A Minibinder for a DUF7668 Domain-Containing Protein, Round by Round

The target is a DUF7668 domain-containing protein, and the chain used here may be only one domain of it.

Target sequence: MIEDVVRQIVLLLVHGEFEKLENMKMLGPSTREEYALALQNYLRGREVLCEPPPEAFSQLEVDKTRDAKRWRVDFDLWTDRGRSDLTAQIYVEEVSPGVGHGVLYDLRVL

The binding site is strongly charged and takes in parts of two helices, several strands and the loops around them. Arginines such as Arg66, Arg70, Arg72, Arg81, Arg83 and Arg108 lie near acids such as Glu34, Asp63, Asp74, Asp76, Asp85 and Asp106. Between them are less polar surfaces, including Tyr91, Tyr105 and Leu110.

The binder is a 92-residue minibinder.

Starting binder sequence: SIRERLKELLKEIKELYKKGDYKELDKKIDEFYDLRDIYENGGKPVPKRNRVEYVFRDEDPEEEIARRYKKLIERYGDLEFDPDGRLVPKNR

The two are predicted to dock like this:
């Protein structure tokens, strides 16, 4: 559940699918343009986002939120230079048994 | 030099974490990454990075700052520079 949700968000980010993220209600309170700008400002034409290795998804560090209603995942994105210090801060909630929904809270150097 | 200042900032950051001075710790972590950006831009100023900001009420601000510290140490705790003078994250 959590791994699949995180993979979905990360791969959409890698492919620049911000409109799709927005339509699926997977973006936080800011606009898709603000998320895209944050990414562009980090990359500066010097790096390209890449699909992470499978191990990055199988070895997630998952924390339960203090209210125990959601999971928090801080996922470092990957570029053509390897694992980056740009972190996707993702919350995951179970919306029905075995079915998760994820939201990209922030995209930043954590 | 910028390299020496980055090393000095890392030392200060480690001491602030030990003291539990999270307000100052958060500021020093921002200074480290700002200076790292300048270093990787040939010593010239760069625009501050934009970020999306959202405040979750159920997260402890000190816990967030501690997450920042742990990531910084994981990435740059042994501070390395490549032959081109770029800062090398530890787990690349």
């Amino acid at each position: 559940m959590i791994e699949d949700v995180v993979r979905q968000i990360v791969l959409l980010l890698v492919h620049g699918e911000f409109e799709k993220l927005e339509n699926m209600k997977m973006l936080g309170p800011s606009t898709r343009e603000e998320y895209a700008l944050a990414l562009q400002n980090y990359l500066r034409g010097r790096e390209v986002l890449c699909e992470p290795p499978p191990e990055a998804f199988s070895q997630l560090e998952v924390d339960k939120t203090r209210d125990a209603k959601r999971w928090r995942v801080d996922f470092d994105l990957w570029t053509d230079r390897g694992r980056s210090d740009l972190t996707a801060q993702i919350y995951v909630e179970e919306v029905s048994p075995g079915v998760g929904h994820g939201v990209l809270y922030d995209l930043r150097v954590l | 030099s910028i390299r020496e200042r980055l090393k000095e900032l890392l030392k200060e950051i480690k001491e602030l974490y030990k003291k539990g001075d999270y307000k100052e710790l958060d500021k020093k972590i921002d200074e480290f990454y700002d200076l790292r950006d300048i270093y990787e831009n040939g010593g010239k100023p760069v625009p501050k990075r934009n970020r999306v900001e959202y405040v979750f009420r159920d997260e402890d601000p000190e816990e967030e700052i501690a997450r920042r510290y742990k990531k910084l140490i994981e990435r740059y705790g042994d501070l390395e520079f490549d032959p081109d003078g770029r800062l090398v994250p530890k787990n690349r």

It met the target mainly through its second and third helices, the loop joining them (the connecting loop, below) and its C-terminal tail. Every structure and every effect described here was computed by a prediction model, not measured, and real binding may differ. In each round, one or two changes were made to the template, the best design up to that point.

Round 1 tested Val55Ile and Glu63Gln. Predicted binding was about the same, so the template stayed as it was. Val55, in the connecting loop, had only grazed the target's Tyr105, and Ile55 only grazed Pro29. At the start of the third helix, Glu63 had formed a salt bridge with the target's Arg66, and Gln63 made no steady contact. Glutamine has no charge to pair with arginine, but that loss did not register as weaker predicted binding.

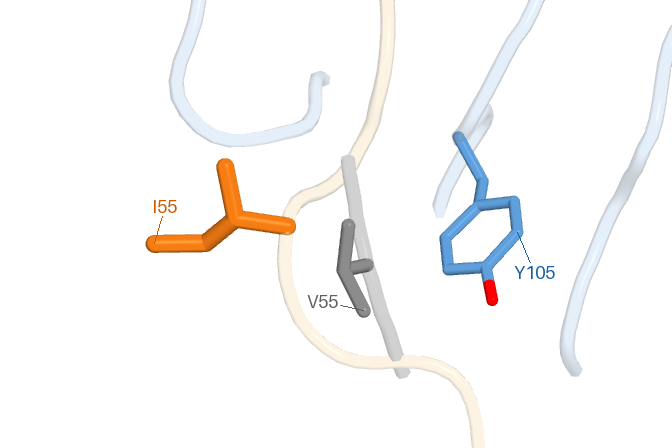
Val55Ile beside the target's Tyr105, with the old side chain in gray, the new one in orange and the target in blue. Throughout, dashed lines are the polar contacts of just the one model drawn; the description keeps to bonds found in a majority of the models.

Round 2 tested Asp60Asn and Arg86Lys. The modelled interaction was essentially unchanged, and neither change was kept. Asp60, in the connecting loop, had paired with the target's Arg66, while the neutral Asn60 merely brushed it. Arg86, in the tail, had lain against the target's Arg81 despite their matching charges, and Lys86 made no steady contact. Escaping that like-charge pairing may have offset the lost salt bridge.

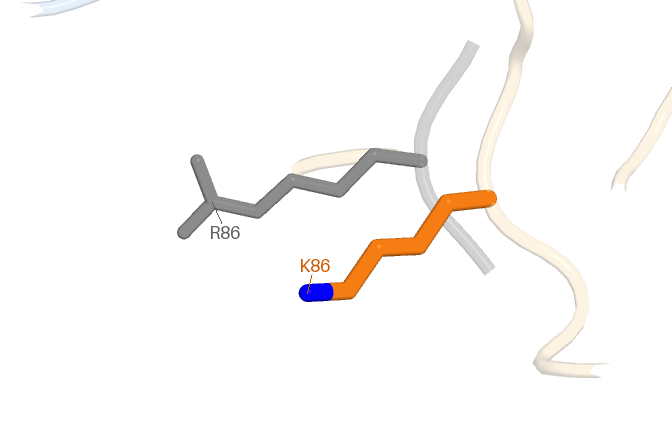
Arg86Lys, with the old binder laid onto the new pose and no target residue close enough to be drawn.

Round 3 tested Glu59Arg and Glu64Trp. Together they were predicted neither to improve nor to impair binding, and the template stood. In the connecting loop, Glu59 had lightly touched Thr65, Arg72 and Tyr91 of the target, whereas Arg59 lay against Arg72, positive beside positive. In the third helix, Glu64 gave up a salt bridge with Arg72, and Trp64 packed against Gln89 and Leu110 instead. The tryptophan's large surface may have made up for the lost charge pair.

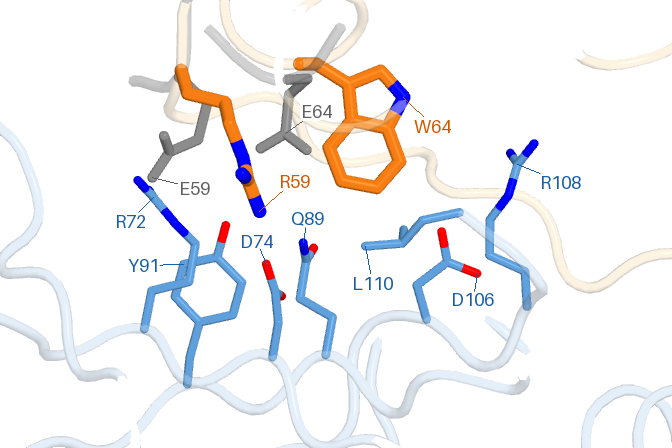
Glu59Arg and Glu64Trp near the target's Arg72, Gln89, Tyr91 and Leu110.

Round 4 tested Val52Tyr and Glu64Leu. Predicted binding held level with the template, which was not altered. Val52, in the connecting loop, had packed against the target's Glu34 and Tyr35. Tyr52 packed against Ser30 and Glu34 and hydrogen-bonded to Ser30, as its hydroxyl group allows. Leu64 lost the salt bridge with Arg72 and only skimmed Gln89, Arg108 and Leu110. The new contacts at 52 may have balanced the loss at 64.

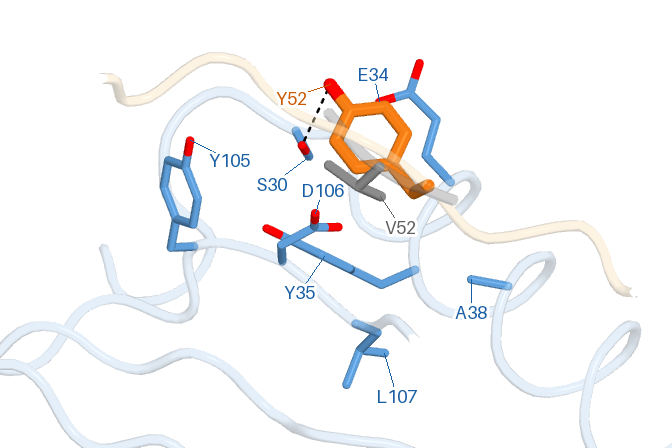
Val52Tyr near the target's Ser30, Glu34 and Tyr35.

Round 5 tested Asn50Ser and Val52Ile, both in the connecting loop. No real difference in binding was predicted, and neither change was carried forward. Ser50 hydrogen-bonded to the target's Asn41, where Asn50 had made only light contacts with Leu37, Ala38 and Asn41. Ile52 packed against Ser30, Tyr35 and Asp106. Isoleucine is only slightly larger than valine and equally nonpolar, which may be why so little changed.

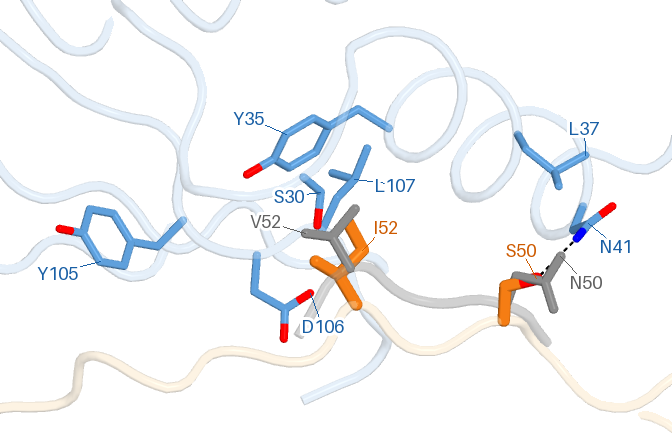
Val52Ile and Asn50Ser near the target's Ser30, Tyr35, Asn41 and Asp106.

Round 6 tested Arg51Met and Arg86Ile. Predicted binding was weaker, and both changes were dropped. In the template, Arg51 of the connecting loop formed a salt bridge with the target's Asp106, and Arg86 lay against Arg81. The model did not settle on a trustworthy pose for the variant, so its contacts cannot be read. Methionine cannot pair with an aspartate as arginine can, which may have contributed, but the two changes were not separated.

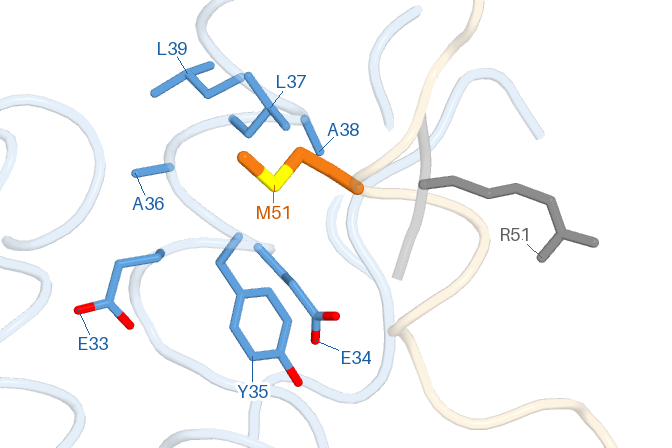
Arg51Met in the variant, laid onto the earlier design's pose, near the target's Glu34, Tyr35 and Ala38.

Round 7 tested Asn50Pro and Tyr54Arg, again in the connecting loop. The modelled interaction was about as strong as before, and the template remained. Tyr54 had packed against the target's Pro29 and Tyr105, with a backbone hydrogen bond to Tyr105. Arg54 packed against Tyr105 and Asp106 and formed a salt bridge with Asp106, as opposite charges favor. Pro50 only grazed Asn41. Elsewhere, the binder's Asp82 lost its salt bridge with Arg81, which may have canceled some of the benefit.

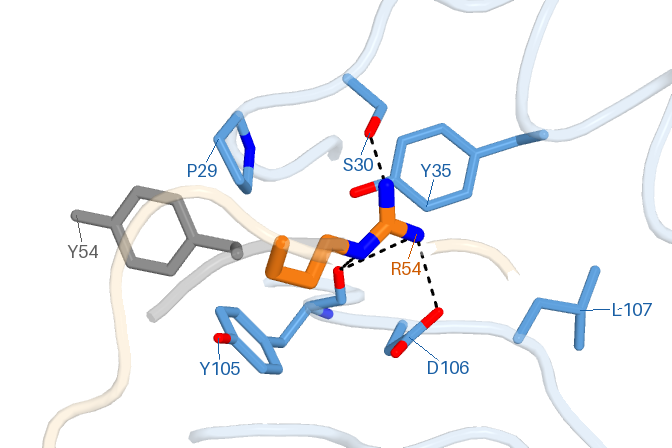
Tyr54Arg near the target's Pro29, Tyr105 and Asp106.

Round 8 tested Arg67Lys alone, in the third helix. Predicted binding did not shift appreciably, and arginine stayed in the template. Arg67 had formed salt bridges with the target's Asp63 and Asp74 and packed against Asp63 and Arg72. Lys67 kept both salt bridges but not the packing. Its preserved positive charge probably explains the even result.

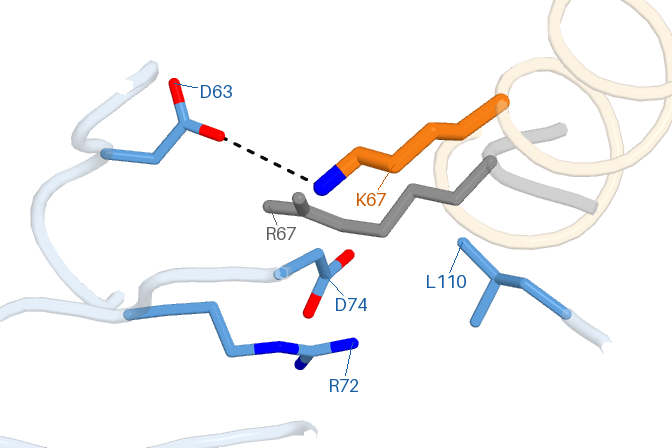
Arg67Lys near the target's Asp63, Arg72 and Asp74.

Round 9 tested Tyr54Arg and Arg75Asn. Together they were predicted to strengthen binding, and both entered the template. Arg54 again formed a salt bridge with the target's Asp106, though near the like-charged Arg108. In the third helix, Arg75 had paired with Asp76 and hydrogen-bonded to Thr87 and the backbone of Asp85. Asn75 exchanged all this for one hydrogen bond to Arg83. Arg54 had brought no gain in round 7, so its salt bridge alone does not explain the result, and the contacts leave the cause open.

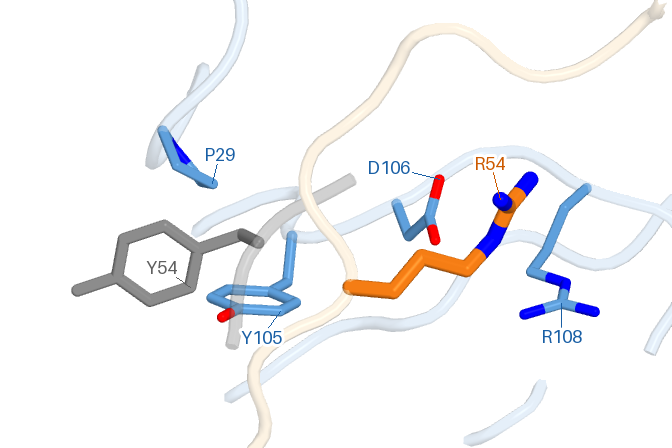
Tyr54Arg near the target's Pro29, Tyr105, Asp106 and Arg108.

Round 10 tested Arg67Glu and Asp84Ser on the updated template. The pair was predicted to impair binding, and neither was kept. Arg67 had held salt bridges with the target's Asp63 and Asp74, while Glu67 had no steady contact. In the tail, Ser84 lost the salt bridge that Asp84 had made with Arg81. A negative charge at 67 would probably be repelled by those two aspartates, whereas the positive lysine of round 8 was tolerated. The share due to Asp84Ser is unknown.

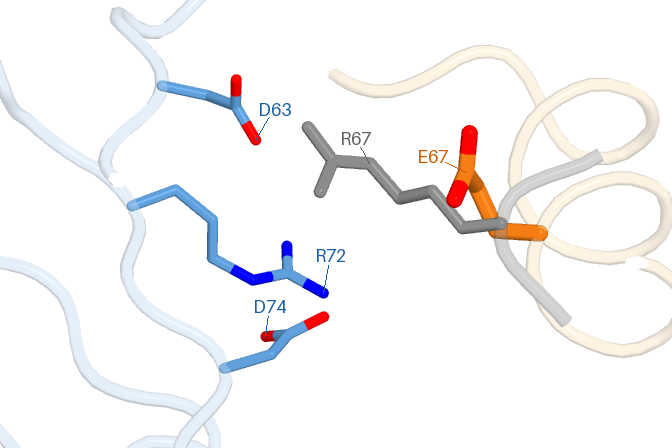
Arg67Glu near the target's Asp63, Arg72 and Asp74.

Round 11 tested Glu40Asp and Glu59Met. The modelled interaction grew stronger, and both changes joined the template. In the second helix, Glu40 had made a backbone hydrogen bond to the target's Arg46, and Asp40 only brushed Arg44 and Arg46. In the connecting loop, Glu59 gave up a salt bridge with Arg72. Met59 packed against Thr65 and Arg72, and its backbone hydrogen-bonded to Arg66. Methionine's long, nonpolar side chain may suit this spot, but the two changes were not tested apart.

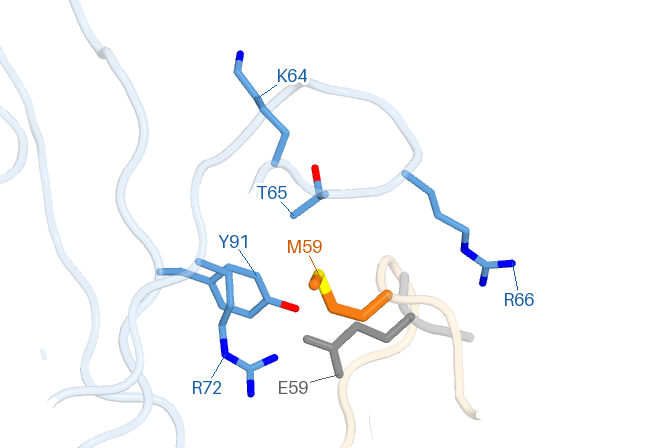
Glu59Met near the target's Thr65, Arg66 and Arg72.

Round 12 tested Glu53Tyr alone, in the connecting loop. It was predicted to boost binding and became part of the template. Glu53 had made no steady contact, while Tyr53 packed against the target's Arg108. Next to it, the binder's Arg54 gained packing against Pro29 and Tyr105 and a hydrogen bond to the backbone of Pro29. An aromatic ring can stack well against an arginine side chain, a likely part of the gain.

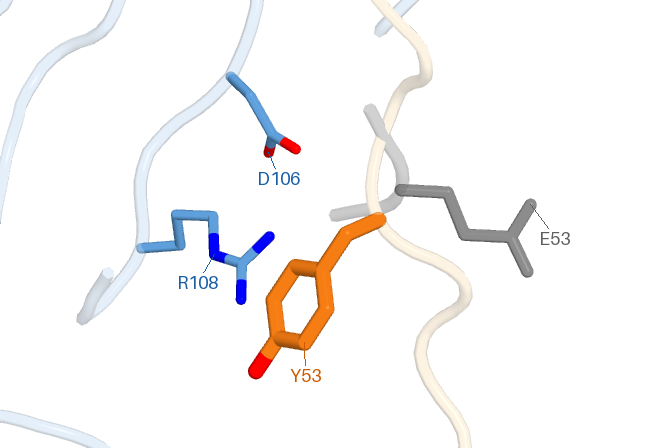
Glu53Tyr near the target's Asp106 and Arg108.

Round 13 tested Phe56Tyr and Asp58Glu in the connecting loop. Predicted binding was weaker, and the template was left alone. Phe56 had packed against the target's Arg72, Gln89, Tyr91 and Tyr105, but Tyr56 showed only a hydrogen bond to Gln89. Asp58 had paired with Arg70 and hydrogen-bonded to Tyr91, and Glu58 did neither. The added hydroxyl group on tyrosine may sit poorly in a spot that phenylalanine filled by packing, though the pair was tested only together.

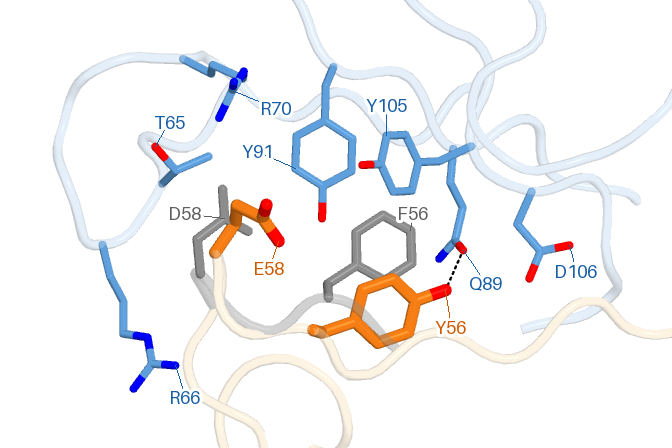
Asp58Glu and Phe56Tyr near the target's Arg70, Gln89, Tyr91 and Tyr105.

Round 14 tested Phe56Val and Lys90Asp. These changes were predicted to diminish binding and were set aside. Val56 barely reached the target's Tyr105 and lost the rest of phenylalanine's packing, plausibly because it is smaller and has no ring. In the tail, residue 90 kept its backbone hydrogen bond to Arg83 with either side chain. What Asp90 contributed cannot be told from this round.

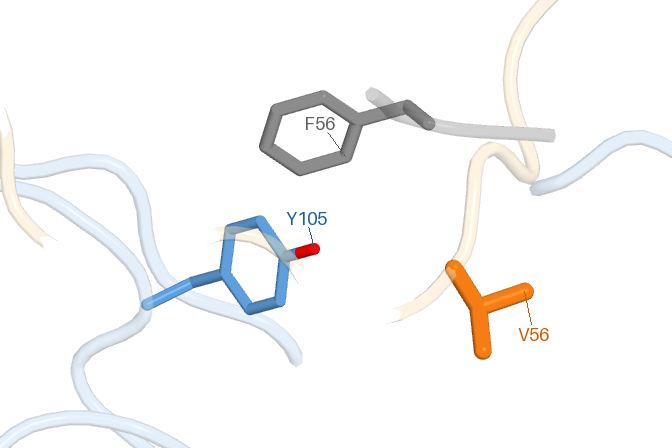
Phe56Val, with the old binder laid onto the new pose, near the target's Tyr105.

Round 15 tested Arg54Gly and Arg68Lys. Predicted binding was far weaker, and both were rejected. Arg54 had come to pair with the target's Glu34, hydrogen-bond to Ser30 and the backbone of Pro29, and pack against Pro29, Tyr105 and Asp106. Gly54, with no side chain to do any of this, kept only a backbone hydrogen bond to Tyr105. In the third helix, Lys68 still packed against Leu110 but lost the hydrogen bond to its backbone. The glycine probably did much of the harm, though this was not isolated.

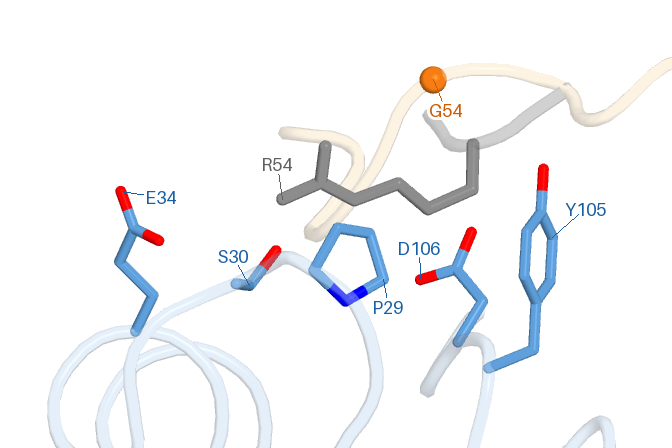
Arg54Gly near the target's Pro29, Ser30, Glu34, Tyr105 and Asp106.

Round 16 tested Phe56Arg and Met59Glu. The modelled interaction became weaker, and neither was adopted. Arg56 still packed against the target's Tyr91 and Tyr105 and hydrogen-bonded to Gln89 and Tyr91, but its charge sat close to that of Arg72, a probable cost. Glu59 regained a salt bridge with Arg72 while losing methionine's packing and the backbone hydrogen bond to Arg66.

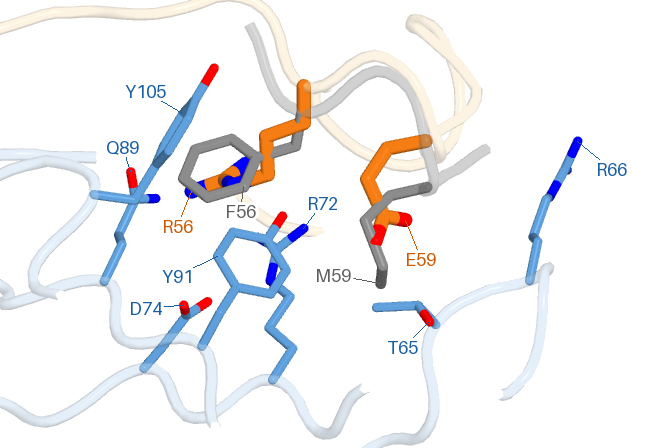
Phe56Arg and Met59Glu near the target's Arg66, Arg72, Gln89, Tyr91 and Tyr105.

Round 17 tested Arg54Lys alone. It was predicted to weaken binding, and arginine was retained. Lys54 made no steady contact, so the whole set of contacts around Pro29, Ser30, Glu34, Tyr105 and Asp106 was lost. Lysine carries the same charge, which suggests that charge alone is not enough here and that arginine's broader, flatter end group matters.

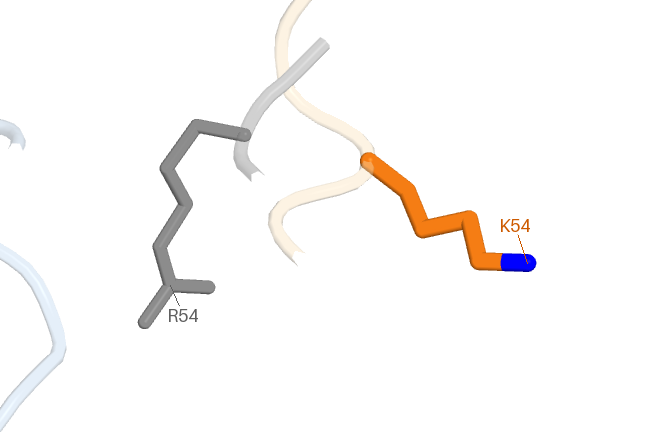
Arg54Lys, with the old binder laid onto the new pose and no target residue close enough to be drawn.

Round 18 tested Tyr53Glu and Asp58Glu. Binding was predicted to be weaker, and the template did not change. Glu53 formed a salt bridge with the target's Arg108 in place of tyrosine's packing. Glu58 kept its salt bridge with Arg70 but lost the hydrogen bond to Tyr91, as it had in round 13. Glutamate's extra length may fit less well at 58, but neither change was isolated.

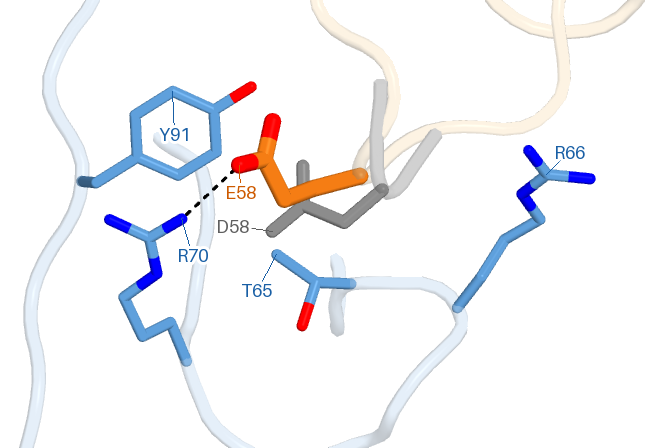
Asp58Glu near the target's Thr65, Arg66, Arg70 and Tyr91.

Round 19 tested Phe81Tyr and Lys90Arg, both in the tail region. Predicted binding was stronger, and both changes were taken into the template. Neither Phe81 nor Tyr81 made steady contact with the target, and residue 90 kept the same backbone hydrogen bond to Arg83. The contacts therefore do not explain the gain, nor show which change produced it.

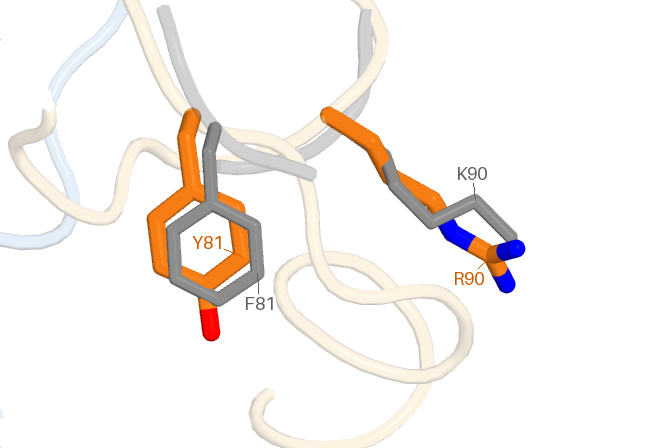
Lys90Arg and Phe81Tyr, with no target residue close enough to be drawn.

The design from round 19 was the best overall and was predicted to bind far more strongly than the starting one. It carries Glu40Asp, Glu53Tyr, Tyr54Arg, Glu59Met, Arg75Asn, Phe81Tyr and Lys90Arg.

Final binder sequence: SIRERLKELLKEIKELYKKGDYKELDKKIDEFYDLRDIYDNGGKPVPKRNRVYRVFRDMDPEEEIARRYKKLIENYGDLEYDPDGRLVPRNR

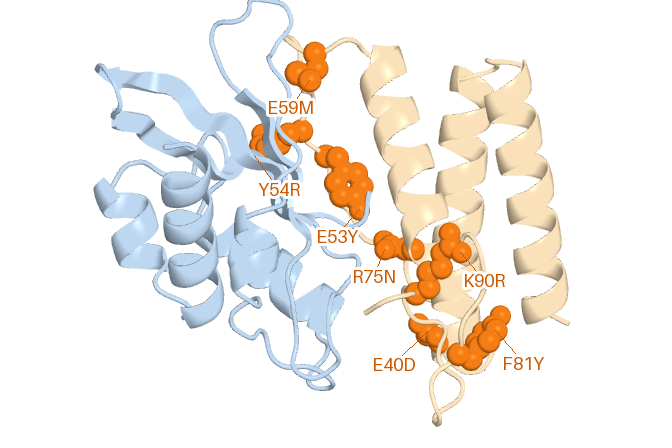
The whole final complex, with the target in pale blue, the binder in pale orange and the side chains that differ from the start as orange spheres.

What does this target want from a binder? The predictions favor a connecting loop that combines aromatic packing with well-placed charge. Position 56 favors phenylalanine, packed among Arg72, Gln89, Tyr91 and Tyr105: tyrosine, valine and arginine each appeared in a weaker pair. Position 53 favors tyrosine against Arg108, a gain seen when it was tested alone. Position 54 favors arginine, which reaches Pro29, Ser30, Glu34, Tyr105 and Asp106. Lysine alone was worse there, and glycine was part of the largest loss. The step from tyrosine to arginine at 54 is less certain, since it helped in one pair and made no difference in another.

Other preferences are more tentative. Aspartate looks better than glutamate at 58, and methionine looks suitable at 59, but both were judged only in pairs. Arginine at 51 is worth keeping for its salt bridge with Asp106. Position 67 needs a positive charge facing Asp63 and Asp74: lysine served about as well as arginine, while glutamate came with a loss. Positions 50, 52, 55 and 64 tolerated the substitutions tried, at least in the pairs used.

The things to avoid are a negative charge facing the target's aspartates, a small side chain where an aromatic one fills the site, and the assumption that any new salt bridge helps. Glu53 and Glu59 both formed one in rounds where predicted binding fell. The gains that came with changes at 40, 75, 81 and 90 are best treated as leads, to be separated by testing each change alone.